Side-chain swaps in a nanobody against a Fic family protein

The target is a Fic family protein from Thomasclavelia ramosa: MISGVDLKSAQPWEVDSKIEELLKQWEDSGKTFEDIIKFHAQFENIHPYQDGNGRIGRFIMLKQCVENDLDLILIDDQYSREYKKALYIAQSKKDYTMISDVFKKCQSLLDQKLEFLNETIEYINQNRIEMNKQSM

The starting nanobody, numbered sequentially along its chain, is: QVKLQESGGGLVQPGESLTLSCAVSVRYFLLFALGWYRQAPGKQREMVASISNEGRTNYLDSVKGRFTVSRDNTKNTVKLQMNSLKPEDTAIYYCNAEFVLGFDRTDYWGQGTQVTVSS

The two are predicted to dock like this:
């Protein structure tokens, strides 16, 4: 199993030699935020025909974040155009500045949403406990 | 690196209680569904109790009413309260965390803790 990503168990489609090389580069990397960006840009460049919307590369990125204690990178619709432009620049010029900025914005937005959700879930849990007592 | 650490197993008499606890080392605990599984010698691993990221619980029929699963989202822990223990509950108990945003099943497992109920 390749560390941080399990393409053998996750994918029905053919694994090519470019993906195997990319996965090895990832395994040998520091697995930092910057390494995830480089991996993502290369992955989306290698596999444009397997997923026109880039869903698989985005799911791999989420798993990489979880497994390496990084804030999740989930592309929000409000940044979709900016993300596509930033990805093109990263792939064509090896300039990761714009995509890094986009990803940091996406991380910040998701953190804010999860903070609100955490409070709501705790409130729901308390109400469920009280409802269970009432049904006794 | 996702890490799960179980505690609270041990040897007890029939009818006694135990509380299992599992510490889950993740940044976004709210994005994980949690569960307890068990495996007795010579048997397949089976789900005992689960609790969704929203707090919804499910139980194996044979433990319903005796076992209670709960989660603490501020401490990143899941607990299994086991009451009225029977010799049939003897097994290694495993903590499980499932990332709810995964494309595939993305599960993480603890090392397990032994629960033995004397016969």
């Amino acid at each position: 199993m390749i560390s941080g990503v399990d393409l053998k168990s996750a994918q029905p489609w053919e694994v090519d030699s470019k993906i195997e090389e990319l996965l090895k580069q990832w395994e040998d990397s520091g697995k930092t935020f910057e390494d995830i960006i480089k991996f993502h840009a290369q992955f989306e460049n290698i596999h444009p025909y397997q997923d026109g919307n880039g869903r698989i590369g985005r799911f791999i990125m989420l798993k990489q974040c979880v497994e390496n204690d990084l804030d999740l990178i989930l592309i929000d619709d409000q940044y979709s155009r900016e993300y596509k432009k930033a990805l093109y620049i990263a792939q064509s010029k090896k300039d990761y500045t714009m995509i890094s900025d986009v990803f940091k914005k996406c991380q910040s937005l998701l953190d804010q949403k999860l903070e609100f959700l955490n409070e709501t879930i705790e409130y729901i849990n308390q109400n469920r406990i009280e409802m269970n007592k009432q049904s006794m | 690196q996702v890490k799960l650490q179980e505690s609270g197993g041990g040897l007890v008499q029939p009818g006694e209680s135990l509380t299992l606890s599992c510490a889950v080392s993740v940044r976004y605990f709210l994005l994980f569904a949690l569960g307890w599984y068990r495996q007795a010698p010579g048997k397949q691993r089976e789900m005992v109790a689960s609790i969704s990221n929203e707090g919804r619980t499910n139980y194996l029929d044979s433990v319903k009413g005796r076992f209670t699963v709960s989660r603490d989202n501020t401490k990143n822990t899941v607990k299994l309260q086991m009451n009225s223990l029977k010799p049939e509950d003897t097994a290694i108990y495993y903590c499980n965390a499932e990332f709810v945003l995964g494309f595939d099943r993305t599960d993480y497992w603890g090392q397990g803790t032994q629960v033995t109920v004397s016969s």

However plausible, the structures and binding effects described here are predictions, not measurements.

Under Y28->P, L101->I and F103->W, the interface is predicted to become far weaker than in the starting design, which remains the current lead. Binder Y28, in CDR1, hydrogen-bonds to target D71 and D111 and rests against L72 and L114. Proline lacks both hydroxyl and aromatic ring, a plausible cost, but the variant cannot be placed reliably.

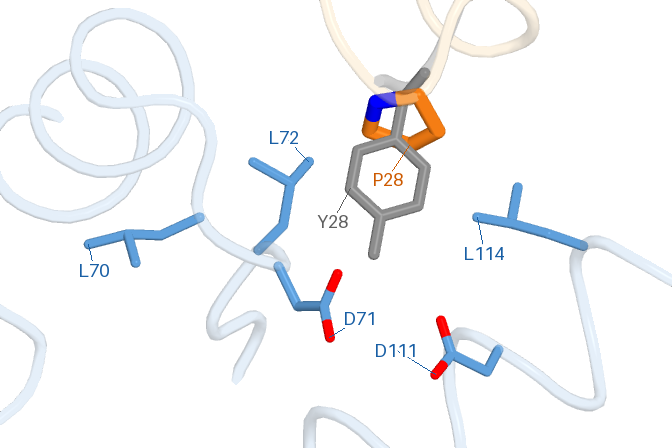
Y28->P near target D71, D111 and L114, with the old side chain gray, the new orange and target residues blue. Throughout, dashed lines are the polar contacts of just the one model drawn; a bond that most other predictions lack is treated as absent in the text.

Carrying R27->Y, F99->W and F103->L, the modelled complex appears much less stable than the current lead. Binder R27 forms a salt bridge with target D71, which neutral tyrosine cannot reproduce. With no dependable structure for the variant, that explanation is tentative.

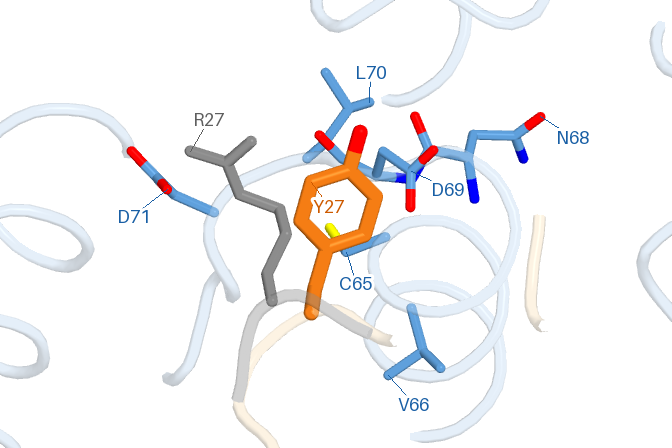
R27->Y near target D69 and D71, with the variant laid onto the earlier pose.

The predicted effect of L30->R, E54->S and F103->L on binding is positive, and this variant becomes the current lead. The nanobody shifts, and its S54 and S52 hydrogen-bond to target E122, although its positions 30 and 103 lose packing. Replacing an acid with a small hydrogen-bond donor probably suits this acidic spot.

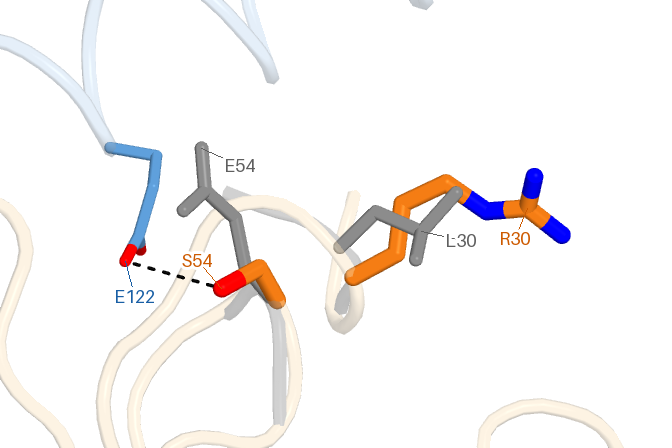
L30->R and E54->S with target E122, the old binder laid onto the new pose.

For S54->G, N58->L and D104->Y, the computed effect is favorable, and all are carried forward. Binder Y104 trades a salt bridge with target R55 for packing across R55, I56 and F59, a surface that may prefer a broad ring. Binder G54 holds target E122 through its backbone, while binder N53 gains a hydrogen bond to target N125.

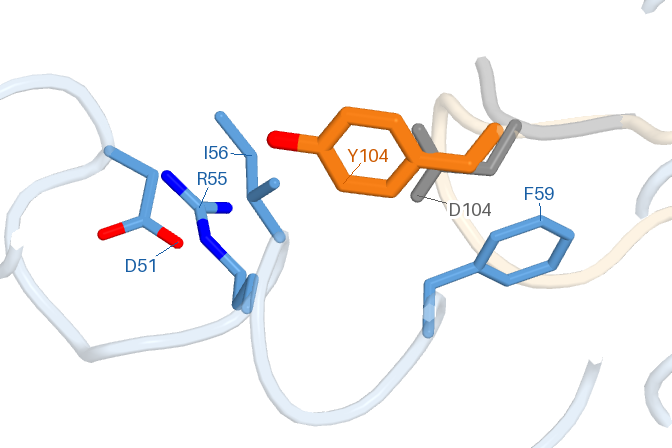
D104->Y beside target R55, I56 and F59.

Between the current lead and the variant with R105->K and Y108->F, the better predicted binder is the lead, by far. Binder Y108 lies against target V66 and E67 and hydrogen-bonds to the latter, whereas phenylalanine only grazes them. The hydroxyl may anchor the ring, though binder K105, which finds no steady partner, could share the blame.

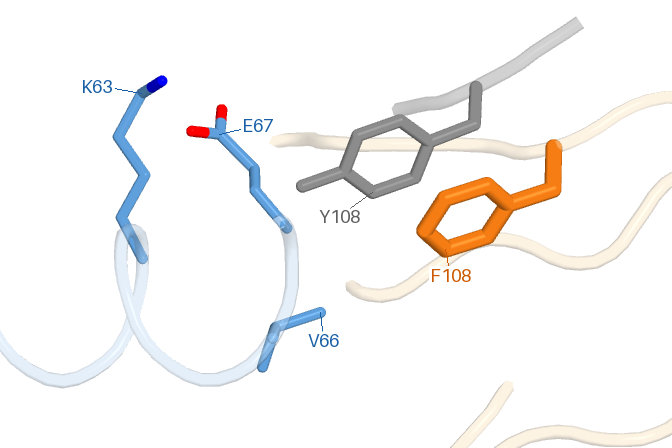
Y108->F beside target V66 and E67.

Engineered into the current lead, L31->W, N53->L and G54->R are expected to loosen binding greatly. Leucine cannot make the side-chain hydrogen bonds that join binder N53 to target N118 and N125. Binder W31 still packs and R54 gains a salt bridge to target E119, but these apparently fail to compensate.

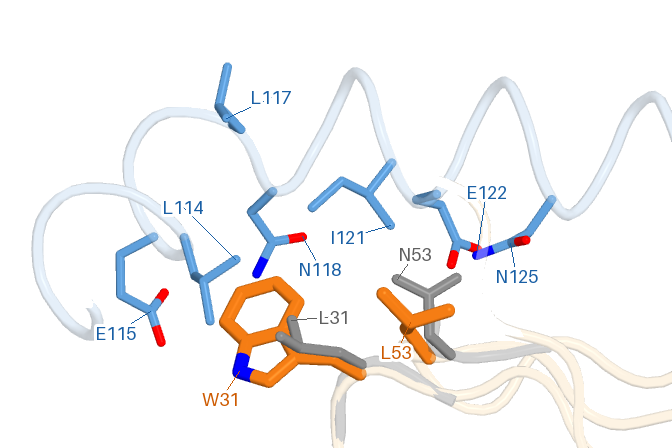
L31->W and N53->L near target N118, I121 and N125.

Under N53->I, G54->N and E98->A, the interface is predicted to become weaker. Binder I53 and N54 still touch the target helix, but the hydrogen bonds from these positions to its N118, E122 and N125 disappear. Packing seems a poor substitute for polar pairing here. Binder position 98 has no lasting contact before or after.

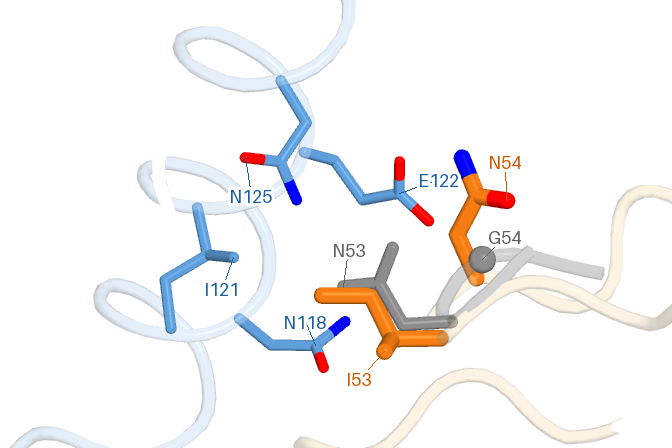
N53->I and G54->N near target N118, E122 and N125.

Carrying R30->M, G54->Y and T106->N, the modelled complex appears far less stable than the current lead. The binder loses the salt bridge from R30 to target E115, the backbone bond from G54 to target E122, and the contact of T106 with target F59. The pose also moves, perhaps to accommodate the bulky tyrosine.

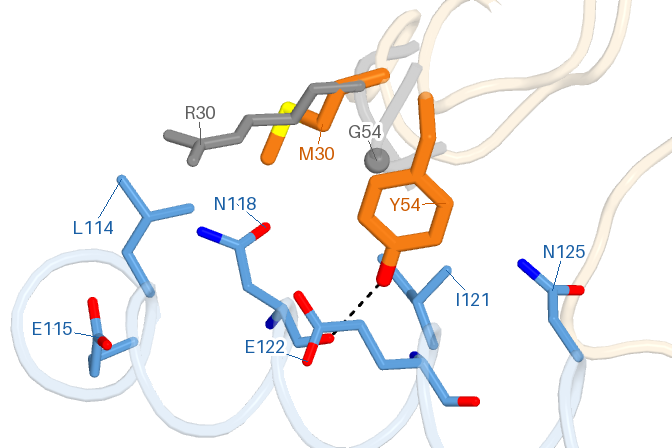
G54->Y and R30->M near target E115, I121 and E122.

The computed effect of Y28->R, E98->L and T106->D is strongly negative, and no trustworthy pose emerges. Binder Y28 normally lies on target L72, L110 and L114, and binder T106 on target F59 and K63. Burying charges against these largely nonpolar surfaces may be costly.

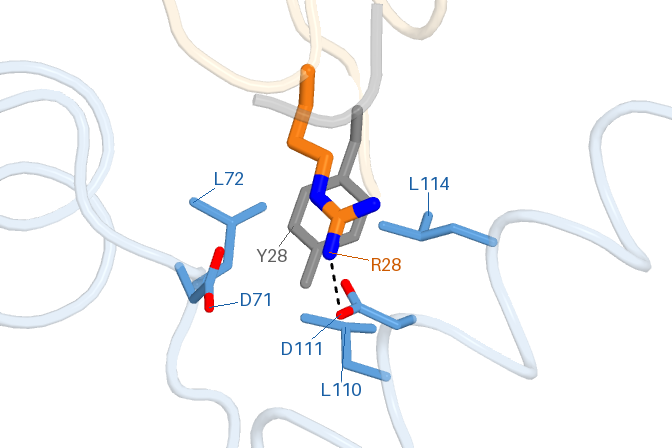
Y28->R near target D71, L72, L110 and L114.

For L101->F, Y104->L and R105->N, the predicted effect is highly unfavorable. Binder positions 99, 101, 104 and 106 all lose their packing against target F59, which may explain the decline. Removing the like-charge encounter between binder R105 and target R128 does not rescue the combination.

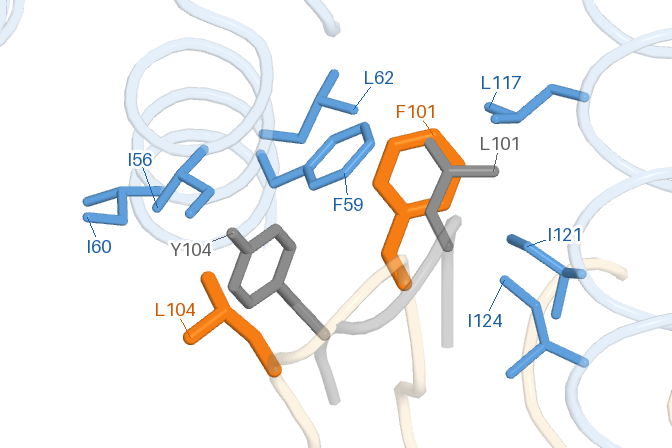
L101->F and Y104->L near target I56, F59, I60 and L62.

Of the current lead and the variant with Y28->F and Y104->F, the lead is expected to bind much better. Binder F28 keeps its leucine neighbors on the target but loses the hydrogen bond to target D71. Binder F104 slides from target R55 and I56 toward L62 and K63. Only hydroxyls are removed, so at least one seems important.

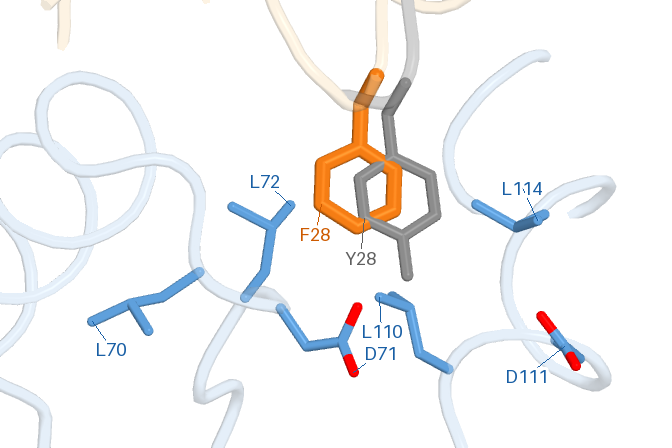
Y28->F beside target D71, L110 and L114.

Built into the current lead, R27->F, R30->L and L31->G are predicted to loosen binding sharply. They remove the arginines that pair with target D69, D71 and E115, and the leucine that covers target L117 and I121. CDR1 probably loses much of its grip, though the variant's placement is uncertain.

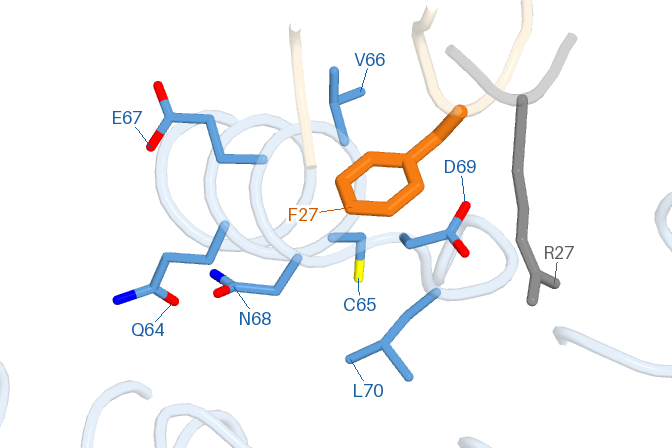
R27->F near target D69 and L70, with the variant superimposed on the earlier pose.

Under Y28->L, L31->I and S52->N, the modelled interface becomes weaker. The nanobody shifts, losing hydrogen bonds from its position 28 to target D71 and from its position 52 to target E122. New contacts, including a hydrogen bond from binder Y37 to target R128, seem insufficient to repay the loss.

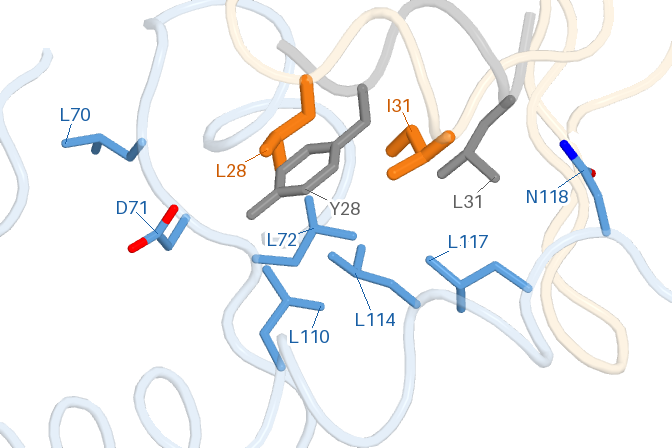
L31->I and Y28->L near target D71, L72, L117 and N118.

Carrying F99->W, L101->F and Y104->F, the computed complex appears about as stable as the current lead, which is retained. Binder W99 and F101 find nonpolar partners around target L62, and binder F104 keeps target R55, I56 and F59. The hydroxyl at 104 thus looks dispensable here, hinting that Y28->F contributes to the earlier loss.

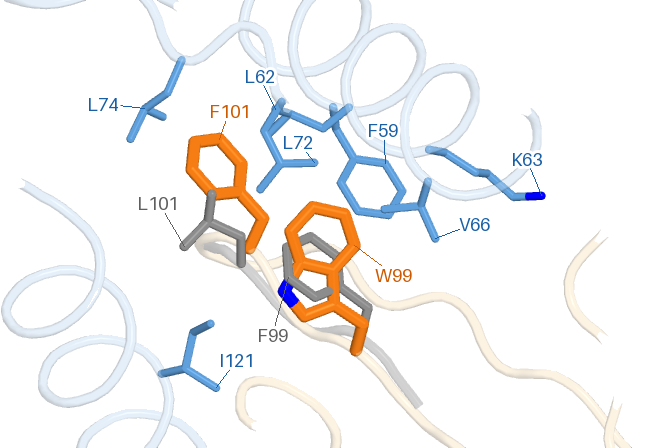
F99->W and L101->F among target F59, L62, V66 and L72.

The predicted effect of S50->H and L101->M is positive, and both swaps are kept. Binder H50 reaches target I129, where serine has no steady contact. Binder M101 retains target F59 and L117 and adds L62 and I121, perhaps because its flexible chain fits between the helices. Either swap could account for the gain.

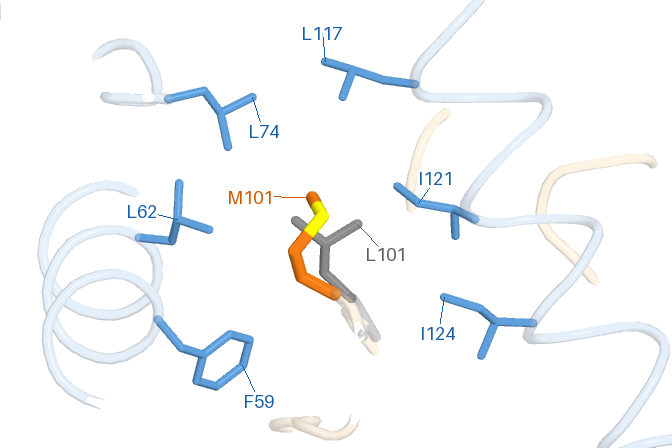
L101->M among target F59, L62, L117 and I121.

The best design overall, predicted to bind far better than the start, carries L30->R, S50->H, E54->G, N58->L, L101->M, F103->L and D104->Y: QVKLQESGGGLVQPGESLTLSCAVSVRYFRLFALGWYRQAPGKQREMVAHISNGGRTLYLDSVKGRFTVSRDNTKNTVKLQMNSLKPEDTAIYYCNAEFVMGLYRTDYWGQGTQVTVSS

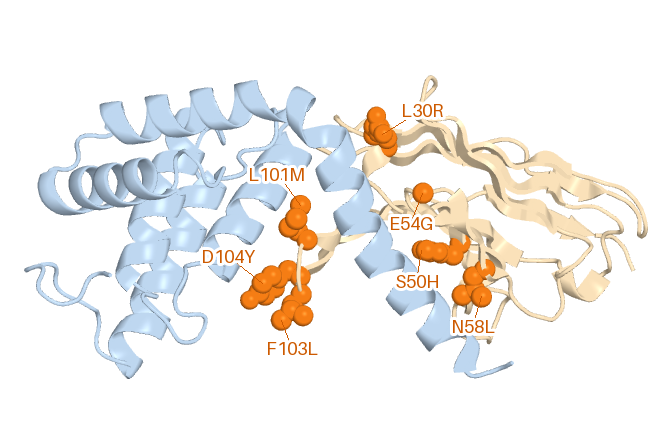
The final complex, with the target pale blue, the binder pale orange and side chains that differ from the start as orange spheres.

The predictions favor a nonpolar center flanked by specific polar contacts, although no swap is tested alone. In CDR1, they favor arginines at 27 and 30 facing target D69, D71 and E115, tyrosine at 28 bonding to target D71, and leucine at 31 against target L117 and I121. In CDR2, compact S52, N53 and G54 supply hydrogen bonds to target N118, E122 and N125, while binder H50 and L58 cover target I129.

In CDR3, the preference is for hydrophobic side chains at 99 and 101 and an aromatic ring at 104, gathered around target F59 and L62, with some latitude in shape. Binder T106 adds to that packing, and binder Y108 offers its hydroxyl to target E67. The predictions argue against stripping CDR1 of its charges, removing the hydroxyls at binder 28 and 108, putting hydrophobic residues at binder 53 or bulk at 54, and uncovering target F59.